Researcher: The target is a putative Se/S carrier protein-like domain-containing protein from the Terrabacteria group, possibly just one domain of it. The binder is a 70-residue minibinder.

Target sequence: MYYIATFYSHFGAIRFKKEASDGIMAPCLMPVPRRLSSSCGTCVRFEGPADFTFTQDDSGEVEQIVRETDTGYMCIYTTQE

Starting binder: NSKKGKKKSKKLKRLEKKVLKILRKHKGAKALKKFAIILENQQDEIEAQLEVFDIDDVIEAVLVMIAAMN

What is the site like?

Modeller: The target presents His10, Phe11, Ile14, Arg15, Lys17 and Lys18 on a helical surface, Leu29, Met30, Pro31 and Thr42 on strands, and Ser9, Gly41 and Glu61 in loops. Every structure and binding effect here is computed, and none is measured.

Researcher: E45R reverses a charge in helix 2 of the starting binder, which has no reliable pose to read contacts from. True or false: binding changes very little.

Modeller: False; predicted binding deteriorates. The mutant cannot be placed with confidence either, so contacts offer no explanation. The starting sequence remains the best design so far.

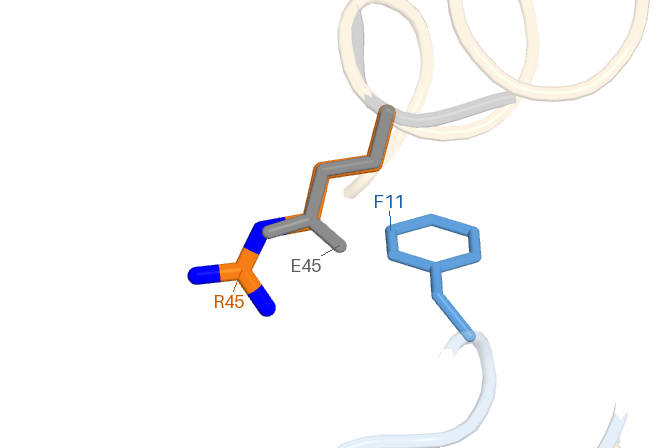
E45R near target Phe11, with the old binder laid onto the new pose, the old side chain gray, the new one orange and target residues blue. The close-ups each come from a single predicted structure, whose polar contacts are dashed; a bond that most other predictions lack is treated as absent in the text.

Researcher: A61L enlarges an alanine in helix 3, also without assignable contacts. Does this mutant hold onto the target as well as before?

Modeller: Yes, and even better, in the prediction. A credible pose appears, with Leu61 against the target's His10, Ile14 and Leu29. Leucine probably spans a greasy patch between helix and strand that alanine is too short to fill. A61L is carried forward.

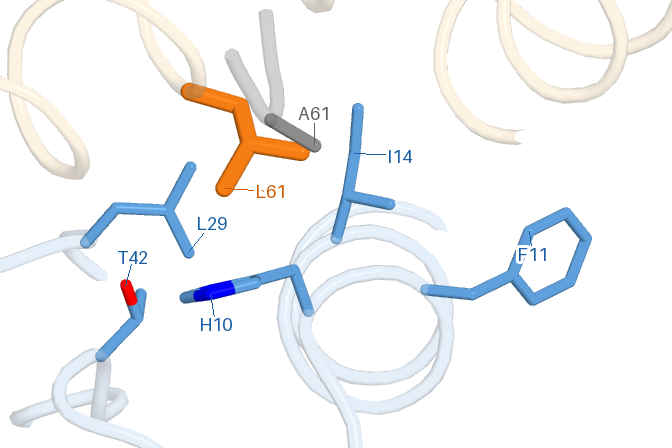
A61L with target His10, Phe11, Ile14, Leu29 and Thr42.

Researcher: A68G removes the methyl group that helix 3 rests on the target's Pro31 and Gly41. Is the mutant expected to keep, gain or lose binding?

Modeller: Likely to keep it. Gly68 only grazes Pro31, and the binder's Leu61 loses contact with target Leu29. The methyl seems dispensable, but removing it brings no advantage, so Ala68 stays.

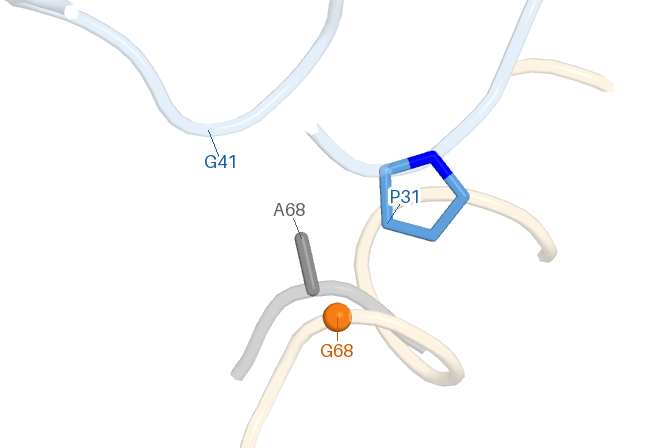
A68G with target Pro31 and Gly41.

Researcher: Asp57, in helix 3, lies against the target's Lys18 and forms a salt bridge with it. Would you expect D57W to loosen the binder's hold?

Modeller: Yes, the modelled hold loosens greatly, and no dependable pose remains. Tryptophan removes the charge that pairs with lysine and adds a large ring system. Either could be responsible, and the swap is dropped.

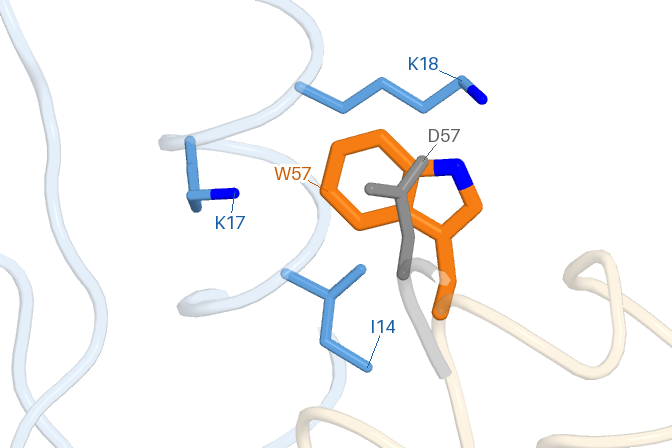
D57W with target Ile14, Lys17 and Lys18.

Researcher: Glu60, on the same helix, makes a salt bridge to the target's Lys17 and touches its Leu29. Gain, loss or no change from E60Y?

Modeller: A large predicted loss, with the binder's placement now uncertain. Tyrosine cannot supply the negative charge, and its rigid ring may fit poorly where glutamate can bend. Glu60 is retained.

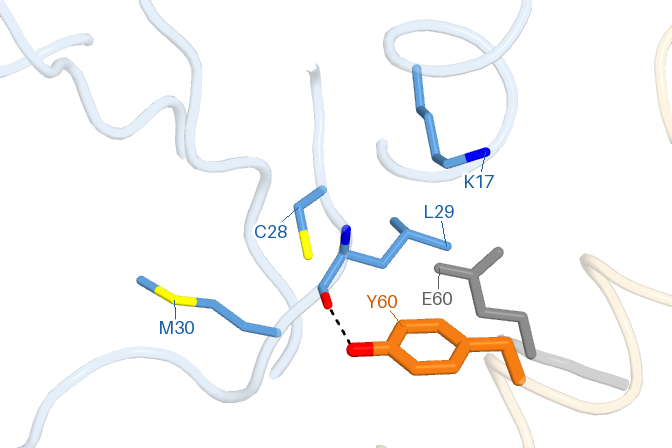
E60Y with target Lys17, Cys28, Leu29 and Met30.

Researcher: Phe53, in a binder loop, covers the target's Phe11, Ile14, Arg15 and Lys18. Should F53I be avoided?

Modeller: Not necessarily; it is computed to be neutral. Ile53 reaches only Ile14, but the binder's Glu45 and Leu61 both pick up target Phe11, which may offset the smaller footprint. The best design so far keeps Phe53.

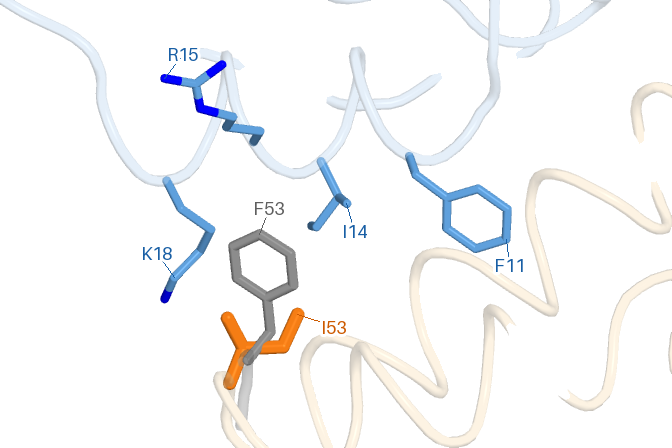
F53I with target Phe11, Ile14, Arg15 and Lys18.

Researcher: L61M replaces the leucine sitting on the target's His10, Ile14 and Leu29. True or false: compared with the best design so far, binding hardly changes.

Modeller: False; it is predicted to weaken. Met61 keeps those partners and adds target Thr42, so the contacts alone don't explain the drop. Perhaps branched leucine fits more snugly, or flexible methionine costs more to hold still. Leu61 stays.

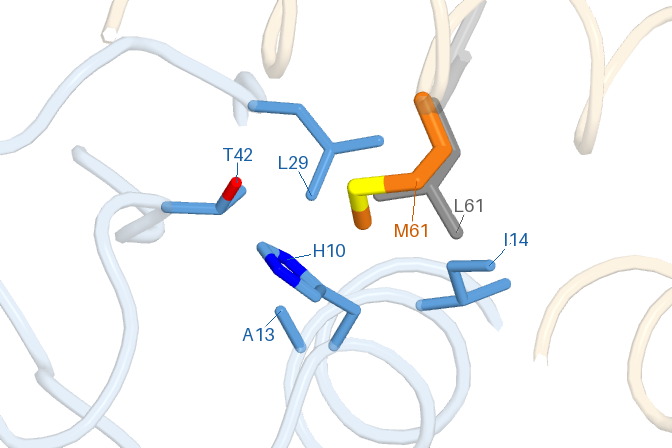
L61M with target His10, Ala13, Ile14, Leu29 and Thr42.

Researcher: F53K puts lysine in place of the loop ring that meets the target's Phe11, Ile14, Arg15 and Lys18. Does the mutant still hold on as well?

Modeller: No, it is expected to hold on far less well, and it has no trustworthy pose. Since isoleucine is tolerated here, losing the ring is unlikely to be the whole cause. A positive charge beside Arg15 and Lys18 probably repels them. The swap is discarded.

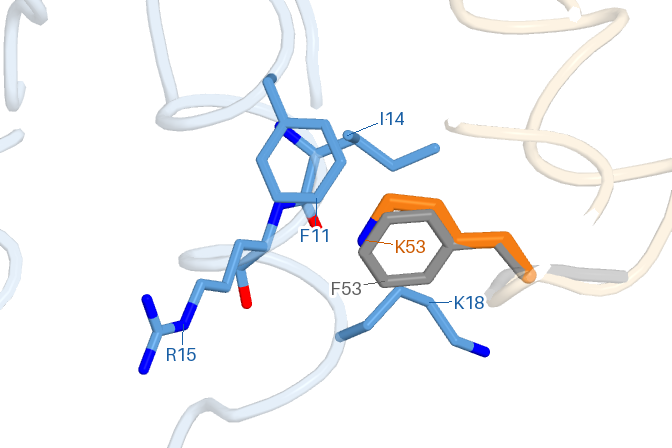
F53K, with the mutant laid onto the earlier design's pose, beside target Phe11, Ile14, Arg15 and Lys18.

Researcher: Gln42, in helix 2, just brushes the target's His10. Is Q42H likely to keep, gain or lose binding?

Modeller: It is predicted to gain a great deal. His42 lies against target Phe11, and the binder's Glu45, Ile46 and Leu61 now meet that ring too, while its Phe53 lets go of it. Histidine's flat ring may suit the aromatic surface and help helix 2 settle around it. Q42H joins A61L in the best design so far.

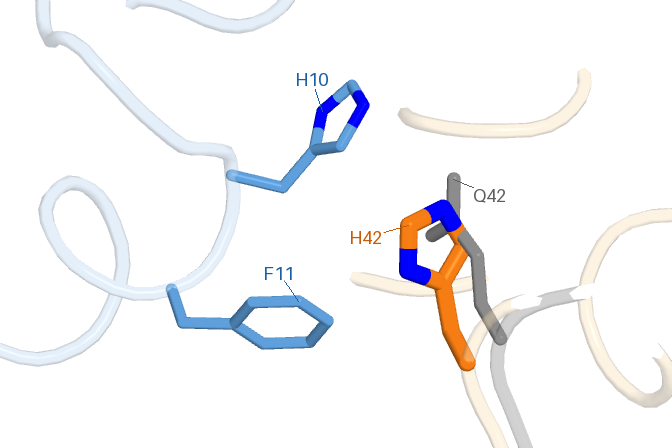
Q42H with target His10 and Phe11.

Researcher: A68K puts a long, charged side chain where alanine meets the target's Pro31 and Gly41. Would that loosen the hold?

Modeller: Yes, sharply, according to the prediction, and the binder no longer docks convincingly. With glycine tolerated and lysine not, the likely reading is that helix 3 passes too close to the target to accommodate that bulk or charge. Ala68 remains.

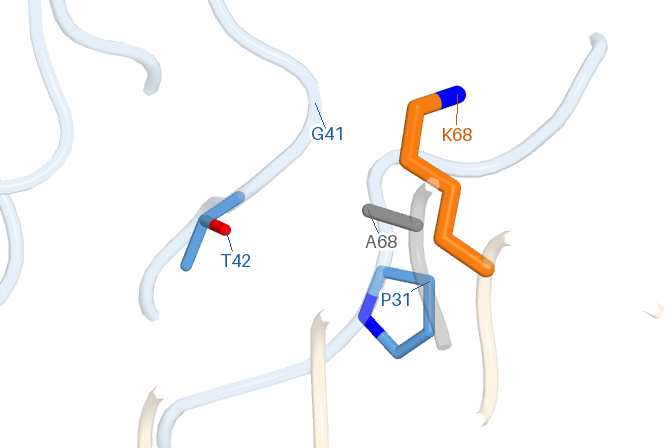
A68K with target Pro31, Gly41 and Thr42.

Researcher: In the best design so far, Glu45 of helix 2 rests on the target's Phe11. Gain, loss or no change from E45R in this setting?

Modeller: A predicted gain. Arg45 still rests on Phe11, although binder Phe53 loses target Arg15 and binder Met65 loses Phe11. Arginine's flat, positive end can interact well with an aromatic ring, which may be the benefit. The same swap is unfavorable in the starting binder, so it plausibly helps only once helix 2 is seated against the target. E45R is carried forward.

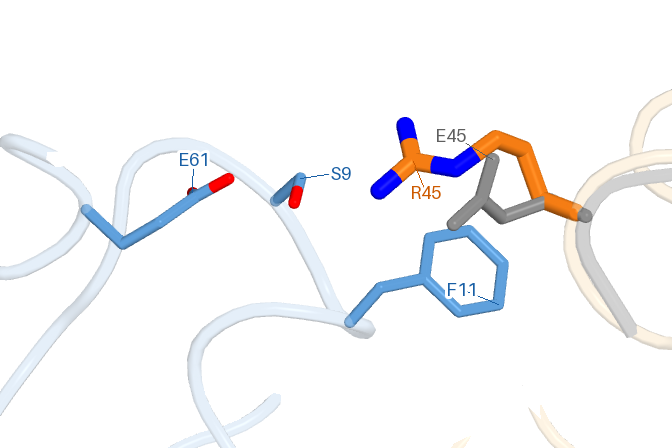
E45R with target Ser9, Phe11 and Glu61.

Researcher: E60S shortens the helix 3 residue that pairs with the target's Lys17 and leans on its Leu29. Should it be avoided?

Modeller: Yes, computed binding drops. The salt bridge is gone, and Ser60 scarcely reaches Leu29. Serine is unlikely to crowd anything, which suggests that glutamate's charge and reach are useful in themselves. Glu60 stays.

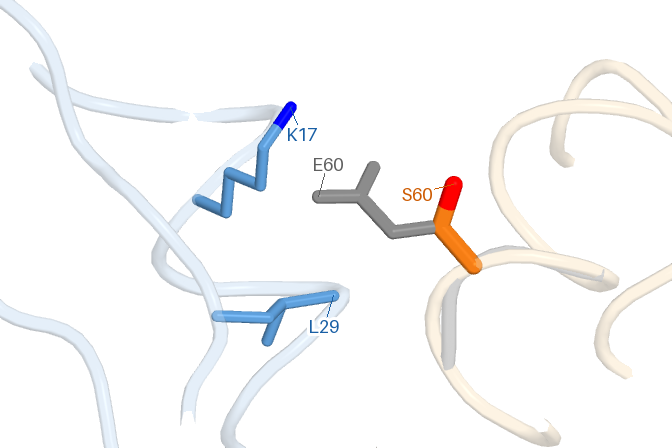
E60S with target Lys17 and Leu29.

Researcher: Val58, in helix 3, has only glancing contact with the target's Ile14. True or false: V58F makes little difference to binding.

Modeller: False; modelled binding deteriorates badly. Phe58 reaches target Phe11, and binder Phe53 regains target Arg15, so added contacts are no guide here. The extra ring may disturb the side chains already arranged around Phe11. Val58 is kept.

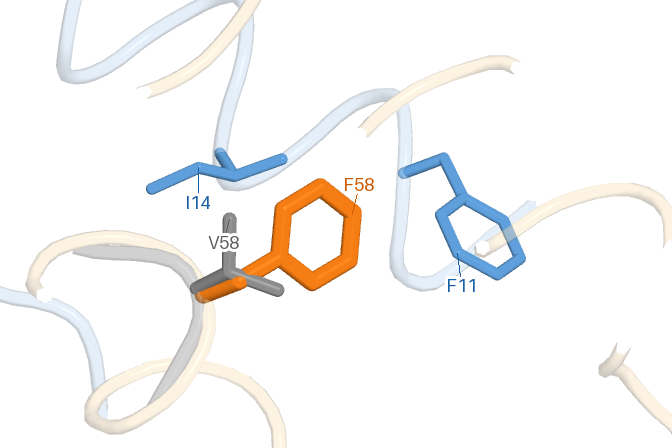
V58F with target Phe11 and Ile14.

Researcher: Gln49 is another helix 2 residue lying on the target's Phe11. Does the Q49K mutant hold on as well as the best design so far?

Modeller: No, its predicted hold is weaker. Lys49 touches the target's Phe11 and Ile14, and binder Met65 returns to Phe11. One possible cost is partly burying a charge against nonpolar side chains, where neutral glutamine is more easily accommodated. The swap is left out.

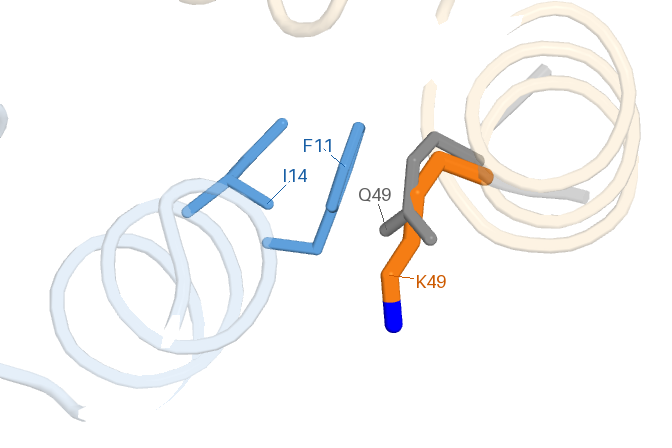
Q49K with target Phe11 and Ile14.

Researcher: The binder's loop residue Phe53 now contacts the target's Ile14 and Lys18. Is F53M expected to keep, gain or lose binding?

Modeller: Expected to lose it. Met53 touches the same residues, so the reason is unclear. Isoleucine is neutral in an earlier background, hinting that a stiffer hydrophobic side chain serves better than a flexible one, though the comparison is indirect. Phe53 stays.

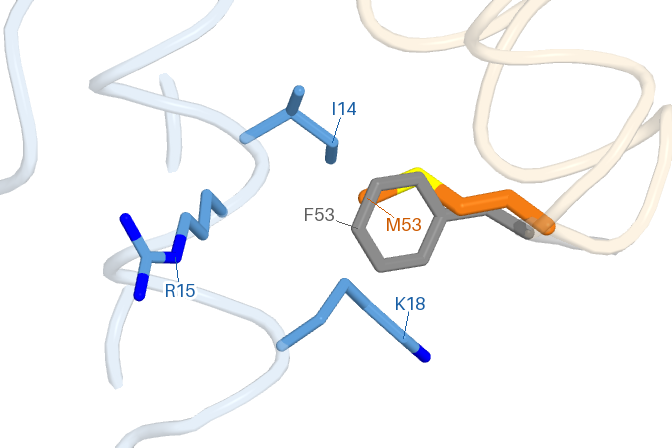
F53M with target Ile14, Arg15 and Lys18.

Researcher: E60W brings tryptophan to helix 3, where glutamate bridges to the target's Lys17 and touches its Leu29. Would you expect a looser hold?

Modeller: Yes, far looser in the prediction, with no well-defined pose. As with tyrosine, lost charge pairing is probably compounded by a ring that fits poorly. Glu60 is kept.

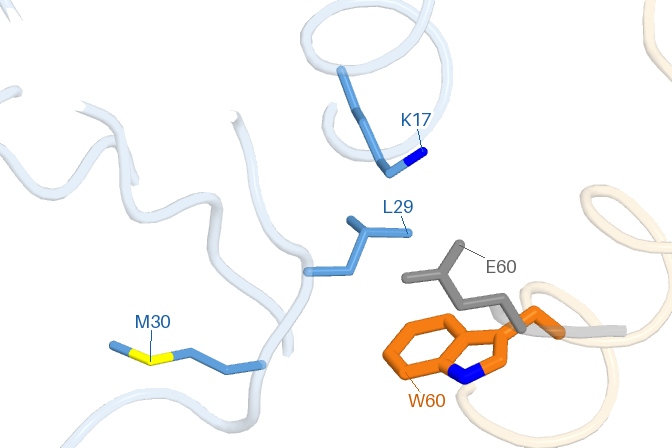
E60W with target Lys17, Leu29 and Met30.

Researcher: Which design comes out best overall?

Modeller: The one carrying Q42H/E45R/A61L. It is predicted to bind far better than the starting binder, and its interface is modelled with confidence.

Final sequence: NSKKGKKKSKKLKRLEKKVLKILRKHKGAKALKKFAIILENHQDRIEAQLEVFDIDDVIELVLVMIAAMN

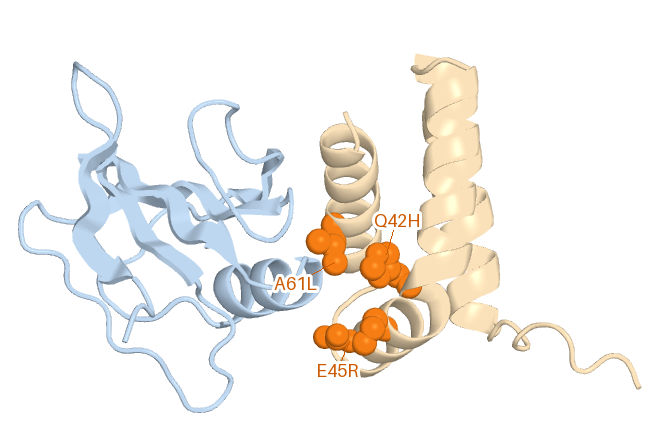
The whole final complex, with the target pale blue, the binder pale orange and the Q42H/E45R/A61L side chains as orange spheres.

Researcher: What does this target want from a binder?

Modeller: The predictions favor a hydrophobic center, with binder Leu61 against the target's His10, Phe11, Ile14 and Leu29. Leucine does better there than alanine or methionine. They also favor surrounding target Phe11 with His42, Arg45, Ile46 and Gln49 from helix 2, though the arginine's benefit appears only in the design that already has Leu61 and His42.

Beside that center, they favor acidic partners for the target's lysines, Asp57 for Lys18 and Glu60 for Lys17, and a hydrophobic residue such as phenylalanine at binder position 53. Farther along helix 3, Val64 covers the target's Leu29, Met30, Pro31 and Thr42, and Met65 meets its His10, although no swap tests either of them or Ile46. Binder position 68 is best kept small against target Pro31 and Gly41.

The predictions disfavor aromatic bulk at binder positions 57, 58 and 60, serine at 60, methionine at 53, and lysine at 49, 53 or 68. Touching more of the target is not enough, as L61M, V58F and Q49K show: the favored side chains appear to match the local shape and charge.